# An antibody Fv against a bacterial NifU C-terminal domain

This site posed a problem of mixed chemistry. Its helices placed lysines and acidic side chains beside methionines and a phenylalanine, so a binder had to cover nonpolar surface while supplying partners for charges of both signs. The target was a bacterial NIF system FeS cluster assembly protein containing a NifU C-terminal domain. All structures and binding effects here were computed, and would need confirming by experiment.

Target sequence: MIEKIEKALKEIRPSLQADGGDVEFVSVENGIVKVRLTGACGGCPMSQMTLKQGIEKFVKKAVPEILSVEAV

Starting Fv: VH: EVQLQQSGAELVKPGASVKLSCKASGYTFTDSTMHWVKQRPGRGLEWIGRINAKDGALKYNLKFKSKATLTVDKPSSTAYMQLSSLTSEDSAVYYCARESNDPSDDYLYWGQGTTLTVSS VL: QAVVTQESALTTSPGETVTLTCRSSTGAITENFNVNWVQEKPRHLFTGLIGGITNRVPGVPARFSGSLIGNKAALTITGAQTEDEAIYFCALEIVTRLVFGGGTKLTVL

A model of the two together, with the target as the first chain:
Amino acid sequence: MIEKIEKALKEIRPSLQADGGDVEFVSVENGIVKVRLTGACGGCPMSQMTLKQGIEKFVKKAVPEILSVEAV
Amino acid sequence: EVQLQQSGAELVKPGASVKLSCKASGYTFTDSTMHWVKQRPGRGLEWIGRINAKDGALKYNLKFKSKATLTVDKPSSTAYMQLSSLTSEDSAVYYCARESNDPSDDYLYWGQGTTLTVSS
Amino acid sequence: QAVVTQESALTTSPGETVTLTCRSSTGAITENFNVNWVQEKPRHLFTGLIGGITNRVPGVPARFSGSLIGNKAALTITGAQTEDEAIYFCALEIVTRLVFGGGTKLTVL
């Protein structure tokens, strides 16, 4: 459900922004949510931990039917 | 039942290093993340950092990045925190707290704390 | 950097209902966040009370409940008891970090 995914991402963006990063929704296909990481977290080694253990964990809690969150 | 047994109290000299331990039982250690927390009187609780026991992924509070080193030993289900270049500011009670990697398990479970005293 | 704010002290009486609050500087605390409430008693006795904003840890007395009130997480003690005199911390999980409130000292007189 795109609306629920976007709501969840909107809820966590201020926390990411406080750490100097951000996230944008790109698409969802077959349960795979695609996002763009921006700011300090884009392309750095810690971006995968933020993506998988932060963003993905949060979005799965809000939208249990998704399979994963991946960066584009 | 989830249990975290922390190592005993430490009395150390300034400039030394210390390694604190947190032994876990009652759950699958590698399905969790261990947080470390500092408590000083009148200063509340300060988050030091976290380590994912499955893959070793780390995040530190920037304040503690050059002070603390977090590791895990999977075979013994034990998390470690090493504190380096100790000063009197490091005298505190240190806690480990377990968080499940499963988003449906929301509970933090706490160790009993380890008192560190840095005294000349 | 995120800041979590709690009342510094509250006083109640046995049998009364008291509510402690927990507010985040980064925005509203919604149902999708993980908030834990932790009780500290003397000799560093930390006991988890609530996880996931509303979920009582098994074994915790039913008088403790967690909720959302407006933009804040709340811990309510319905029918406070003298043994509930303690310091209460909220811990907000923000992405990959824990952020603690300053703690509320609850006095029961």
């Amino acid at each position: 459900m795109i609306e629920k995914i976007e709501k969840a991402l909107k809820e966590i963006r201020p926390s990411l922004q406080a750490d100097g990063g951000d996230v944008e929704f790109v698409s969802v296909e077959n349960g795979i949510v695609k996002v763009r990481l921006t700011g300090a977290c884009g392309g750095c080694p810690m971006s995968q931990m933020t993506l998988k253990q932060g963003i993905e964990k949060f979005v799965k809690k809000a939208v249990p039917e998704i399979l994963s969150v991946e960066a584009v | 039942e989830v249990q975290l047994q922390q190592s005993g109290a430490e009395l150390v000299k300034p400039g030394a290093s210390v390694k604190l331990s947190c032994k876990a039982s009652g759950y699958t250690f590698t399905d969790s993340t261990m947080h470390w927390v500092k408590q000083r009187p009148g200063r509340g609780l300060e988050w030091i950092g976290r380590i994912n026991a499955k893959d070793g992924a780390l995040k530190y509070n920037l304040k503690f990045k050059s002070k603390a080193t977090l590791t895990v030993d999977k075979p013994s289900s034990t998390a470690y925190m090493q504190l380096s270049s100790l000063t009197s500011e490091d005298s505190a009670v240190y806690y480990c707290a377990r968080e499940s990697n499963d988003p449906s398990d929301d509970y933090l479970y706490w160790g009993q704390g380890t008192t560190l005293t840095v005294s000349s | 950097q995120a800041v979590v704010t709690q009342e510094s002290a509250l006083t109640t009486s046995p049998g009364e209902t008291v509510t402690l609050t927990c507010r985040s500087s980064t925005g509203a605390i919604t149902e999708n966040f993980n908030v834990n409430w932790v009780q500290e008693k003397p000799r560093h006795l930390f006991t988890g009370l609530i996880g996931g904003i509303t979920n009582r840890v098994p074994g915790v007395p039913a008088r403790f409940s967690g909720s959302l009130i407006g933009n804040k997480a709340a811990l309510t003690i319905t029918g406070a008891q003298t043994e509930d005199e303690a310091i209460y911390f909220c811990a907000l999980e923000i992405v990959t970090r824990l952020v603690f409130g300053g703690g509320t000292k609850l006095t029961v007189l």

Numbering is sequential along each chain. Binder residues are marked heavy or light, and all others belong to the target. Each round was compared with the best design up to that point, called the reference.

## Heavy CDR3 and the target lysines

Round 1 made heavy E99D + heavy D106E. Heavy E99 had formed a salt bridge with target K57, and heavy D106 with K61. As a variant of the starting design, this was predicted to be a stronger binder, and it became the reference. Both bridges survived, and heavy E106 also packed against K61. The new side-chain lengths may have suited the lysines better, though neither edit was tested alone.

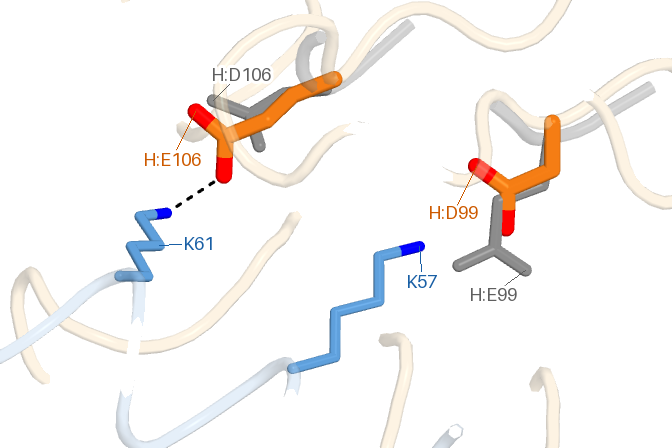
Heavy E99D + heavy D106E beside target K57 and K61, with old side chains gray, new ones orange and target residues blue. The close-ups each come from a single predicted structure, whose polar contacts are dashed; only those that persist from model to model count as bonds in the text.

## The light-chain loops and neighbouring heavy-chain contacts

Round 2 made light N32V + light N34W. Light N32 had hydrogen-bonded to target E11 and rested against F58 and A62, while light N34 only grazed K61. The variant showed much poorer computed binding. Light V32 touched A8 instead, light W34 lay against K57, F58 and K61, and light F33 traded E11 for I12. The added nonpolar contact probably could not repay a lost hydrogen bond and disturbed packing nearby.

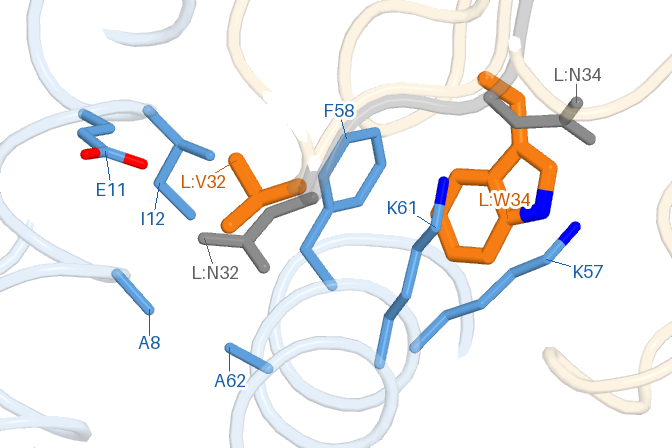
Light N32V + light N34W with target A8, E11, K57, F58 and K61.

Round 3 combined light N32W + light E93G + light V95I. Light N32 had engaged target E11, F58 and A62, light E93 had paired with K57, and light V95 had touched L16 and G54. After these edits, the Fv was expected to bind far more loosely. No reliable bound arrangement emerged, so contacts could not explain the result.

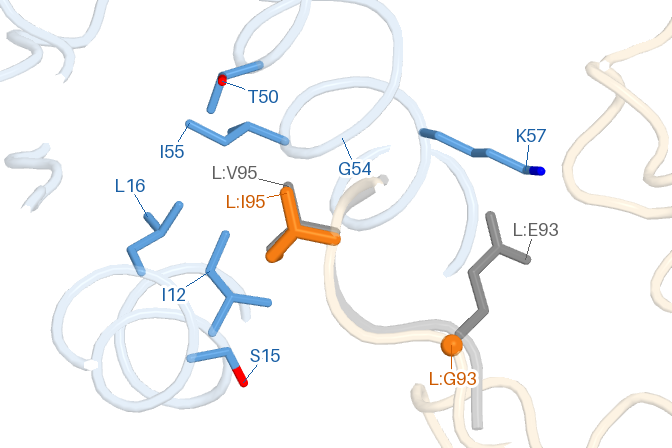
Light E93G + light V95I near target L16, G54 and K57.

Round 4 tried heavy A57G + heavy S100E + light F33G. Heavy A57 had touched target M49, and the heavy S100 backbone had bonded to K57. Light F33 had covered E11 and F58, with a backbone hydrogen bond to K61. Against the reference, this was predicted to be a much weaker binder. Light G33 kept only the backbone bond, and the new heavy residues scarcely reached their partners. Losing the aromatic ring was a plausible cause, as was the lost bond to K57.

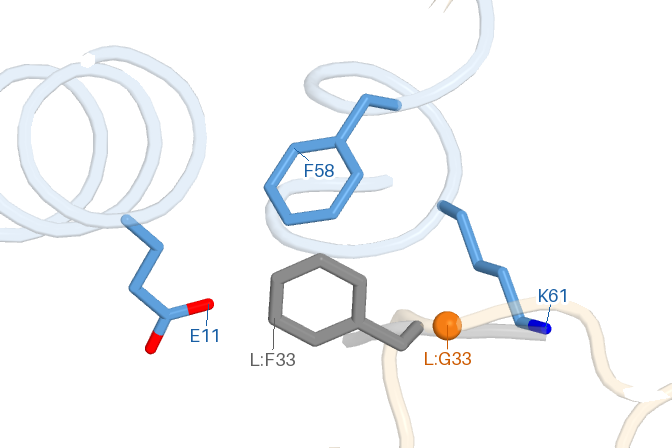
Light F33G with target E11, F58 and K61.

Round 5 made light G52H + light V95R. Light G52 had been in marginal contact with target K61, and light V95 had sat against L16 and G54. The variant showed far poorer modelled binding. It could not be placed on the target with confidence, so a poor fit for a long, charged arginine at a nonpolar contact remained only a guess.

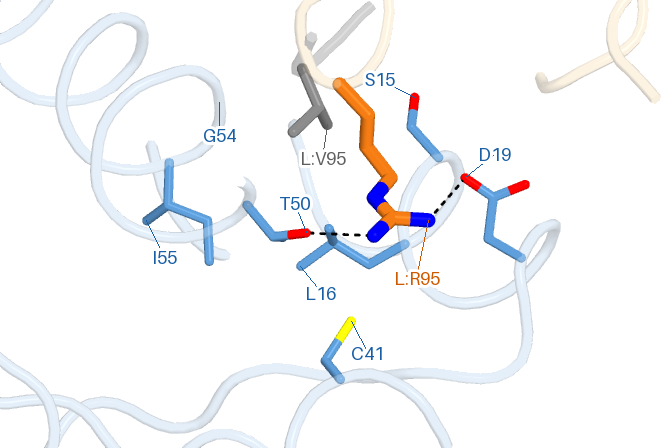
Light V95R among target S15, L16, D19 and G54.

Round 6 paired heavy P103T + light N34E. The proline had packed against target K57, while light N34 had hardly reached K61. After the edits, the Fv was expected to bind more loosely. Light E34 gained a salt bridge with K57, but heavy T103 only brushed the lysines and heavy E106 stopped packing on K61. The proline's shape and rigidity may have been worth more than another exposed charge pair.

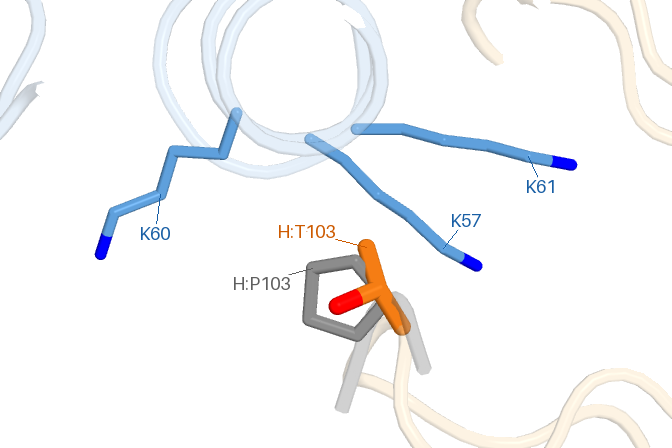
Heavy P103T beside target K57, K60 and K61.

## Heavy CDR2 and the target methionines

Round 7 made heavy N52Y + heavy K59R + heavy E106D. Heavy N52 had hydrogen-bonded to and packed on target Q53, heavy K59 had touched M49, and heavy E106 had both bridged and packed against K61. As a variant of the reference, this was predicted to be about equally effective, and it was not kept. Heavy R59 added a salt bridge to D19, heavy Y52 kept only its packing, and heavy D106 only its bridge. Gains and losses may have cancelled.

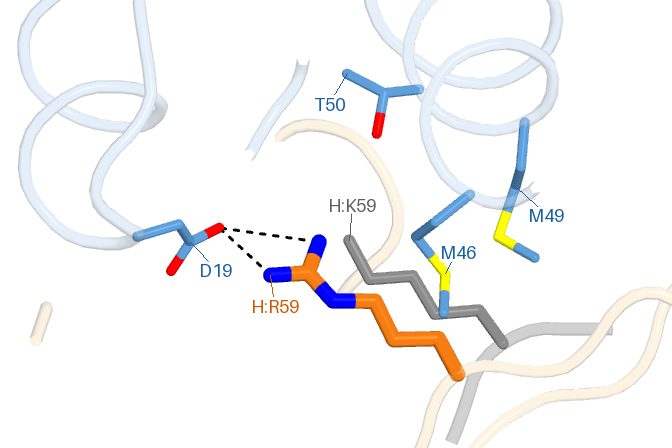
Heavy K59R with target D19, M46, M49 and T50.

Round 8 tried heavy L58M + light I94L. Heavy L58 had skimmed target M46 and M49, and light I94 had rested on S15. The variant showed better computed binding and became the reference. Both new residues made much the same contacts as the old ones, and light T96 lost its packing on M49, so the contacts did not explain the gain.

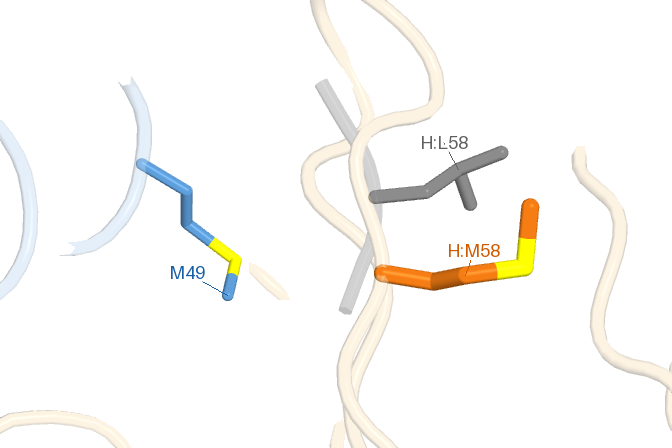
Heavy L58M beside target M49.

## Light CDR1 and CDR3 along target E11 to D19

Round 9 combined light F33Y + light L94N + light R97Y. Light F33 had packed on target E11 and F58, light L94 had touched S15, and light R97 had formed a salt bridge with D19. After these edits, the Fv was expected to bind much more loosely. The new residues hydrogen-bonded to the E11 backbone, S15 and D19 respectively, while light V95 lost L16. Those bonds were probably poor compensation for a charge pair and nonpolar packing.

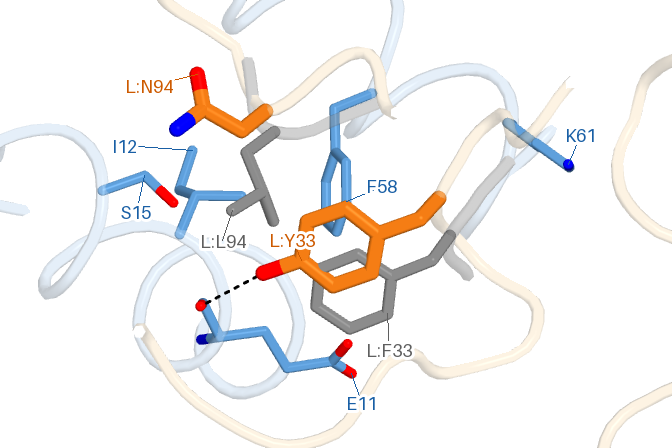
Light F33Y + light L94N with target E11, S15, F58 and K61.

Round 10 made light T30S + light F33M + light L94N. Light T30 had hydrogen-bonded to and packed on target E11, light F33 had engaged E11, F58 and K61, and light L94 had met S15. Relative to the reference, this was predicted to be a weaker binder. Light S30 kept just the hydrogen bond and light N94 still touched S15, but light M33 made only faint contact. Thinner packing around E11 and F58 was the likely cost.

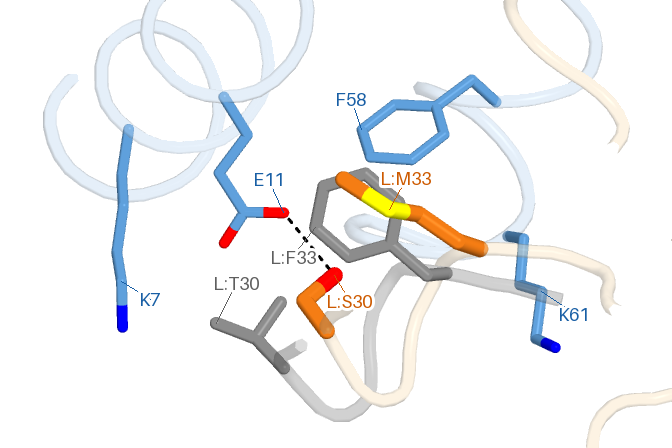
Light T30S + light F33M near target K7, E11, F58 and K61.

Round 11 paired heavy N101S + light F33Y. Heavy N101 had grazed target Q53 and K57, and the light F33 ring had lain on E11 and F58. The variant showed far poorer modelled binding. Heavy S101 made no lasting contact, and light Y33 again exchanged packing on E11 for a hydrogen bond to its backbone. Together with round 9, this suggested that the hydroxyl was costly to accommodate, although tyrosine was never tested alone.

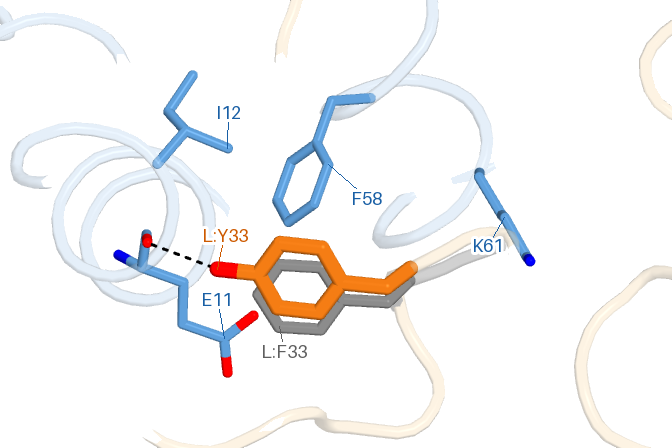
Light F33Y with target E11, I12, F58 and K61.

Round 12 tried heavy A53P + light L94Y + light V95G. Heavy A53 had lacked a stable target contact, light L94 had touched target S15, and light V95 had packed on I12, L16 and G54. After these edits, the Fv was expected to bind tighter, and it became the reference. Light Y94 lay on P14 and S15 and hydrogen-bonded to the S15 backbone, while the light G95 backbone also bonded to S15. Light T96 regained M49. Glycine may have let the loop settle with its tyrosine against the helix. Heavy P53 still made no stable contact, but could have helped indirectly.

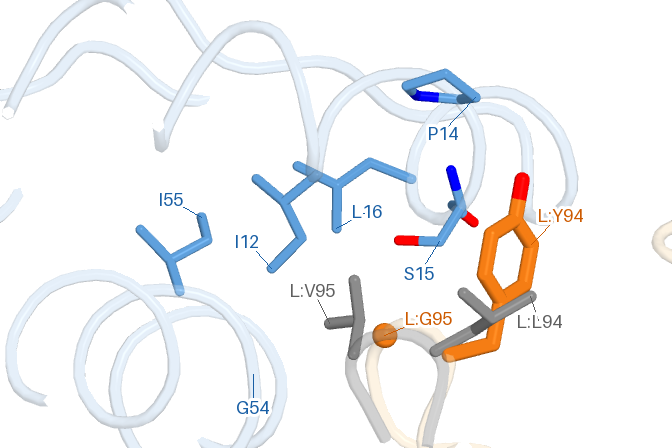
Light L94Y + light V95G among target I12, P14, S15, L16 and G54.

Round 13 made light N32D + light Y94S. Light N32 had bonded to target E11 and touched F58 and A62, and light Y94 had covered P14 and S15. As a variant of the reference, this was predicted to be a far weaker binder. No dependable complex was obtained. On chemical grounds alone, aspartate might have repelled E11, and serine offered little of tyrosine's surface.

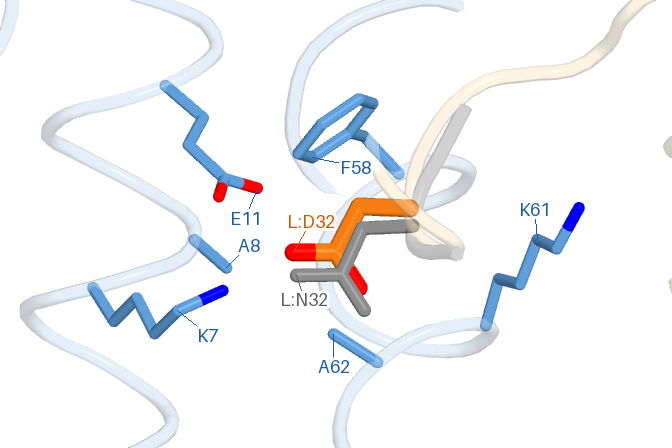
Light N32D, laid onto the earlier design's pose, near target K7, E11, F58 and A62.

## Heavy and light contacts across the helices

Round 14 paired heavy K59L + heavy P103V. Heavy K59 had bridged to target D19 and packed on M46 and M49, while heavy P103 had touched K57 and K60. The variant showed much poorer computed binding. Heavy L59 met only T50, whereas heavy V103 kept the proline's contacts and added K61. Light Y94 lost P14 and its bond to the S15 backbone. Removing the lysine's charge and reach may have shifted the whole interface, though the valine could also have contributed.

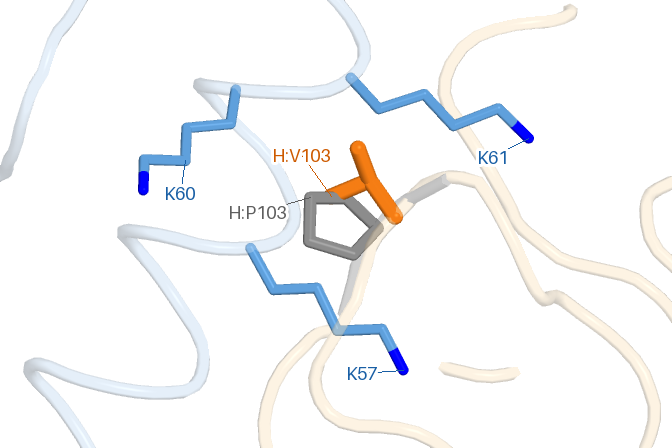
Heavy P103V beside target K57, K60 and K61.

Round 15 tried light T30Y + light N32Y. Both old residues had hydrogen-bonded to target E11, and light N32 had also touched F58 and A62. After the edits, the Fv was expected to bind far more loosely. Light Y30 packed on K7 and E11, while light Y32 bonded to K7 and lay against F58, K61 and A62. Neither bonded to E11, suggesting that short polar side chains served this glutamate better than large rings.

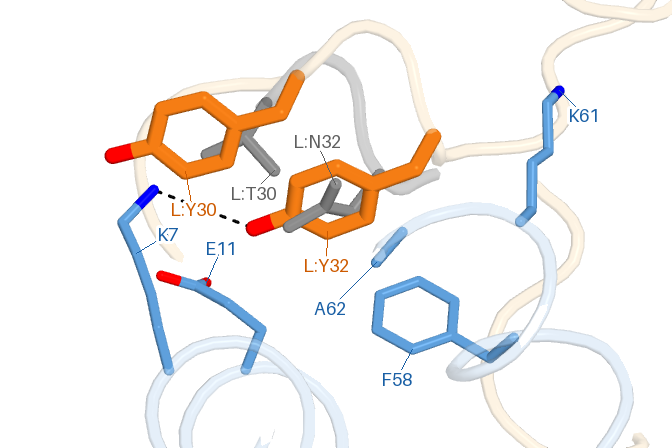
Light T30Y + light N32Y with target K7, E11, F58, K61 and A62.

Round 16 made heavy P103V + light G95V. Heavy P103 had rested on target K57 and K60, and the light G95 backbone had bonded to S15. Against the reference, this was predicted to be a weaker binder. Heavy V103 again added K61, and light V95 packed on I12, S15 and G54 without glycine's hydrogen bond, although the light Y94 backbone gained one to S15. Proline and glycine may have supported loop shapes that mattered more than added packing.

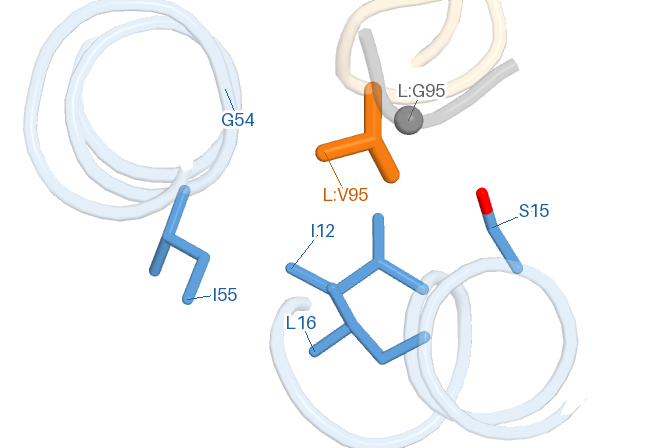
Light G95V among target I12, S15, L16 and G54.

## What the target wants from a binder

The best design came from round 12 and was predicted to bind far better than the start. It carried heavy A53P + heavy L58M + heavy E99D + heavy D106E + light I94Y + light V95G.

Final Fv: VH: EVQLQQSGAELVKPGASVKLSCKASGYTFTDSTMHWVKQRPGRGLEWIGRINPKDGAMKYNLKFKSKATLTVDKPSSTAYMQLSSLTSEDSAVYYCARDSNDPSDEYLYWGQGTTLTVSS VL: QAVVTQESALTTSPGETVTLTCRSSTGAITENFNVNWVQEKPRHLFTGLIGGITNRVPGVPARFSGSLIGNKAALTITGAQTEDEAIYFCALEYGTRLVFGGGTKLTVL

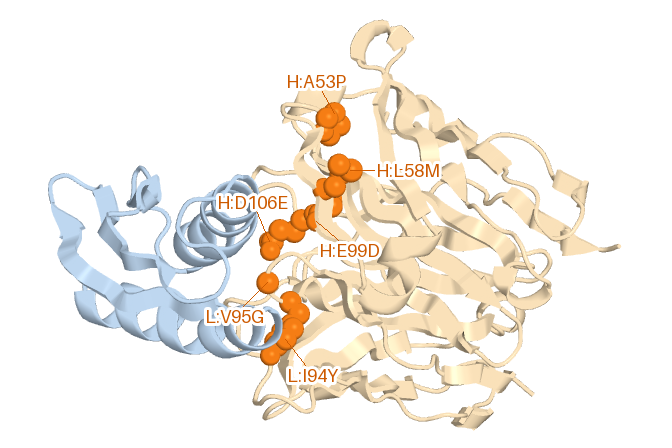
The final complex, with the target pale blue, the binder pale orange and side chains that differ from the start as orange spheres.

Every round combined edits, so preferences at single positions remained inferences. The predictions favored matched charges: heavy D99 and light E93 against target K57, heavy E106 against K61, and heavy K59 and light R97 against D19. A long, positive side chain at heavy 59 could also pack on M49, and arginine appeared tolerable there.

Around target E11 and F58, they favored short hydrogen-bond donors at light T30 and light N32, with phenylalanine at light 33. Over P14 and S15, they favored light Y94 together with light G95, and beside K57 they favored keeping heavy P103.

The predictions argued against nonpolar, aromatic or acidic replacements for light N32, against removing or hydroxylating the light F33 ring, against small polar residues at light 94, and against neutralizing the partners of D19. Extra bulk or a new hydrogen bond was generally a poor trade for these contacts.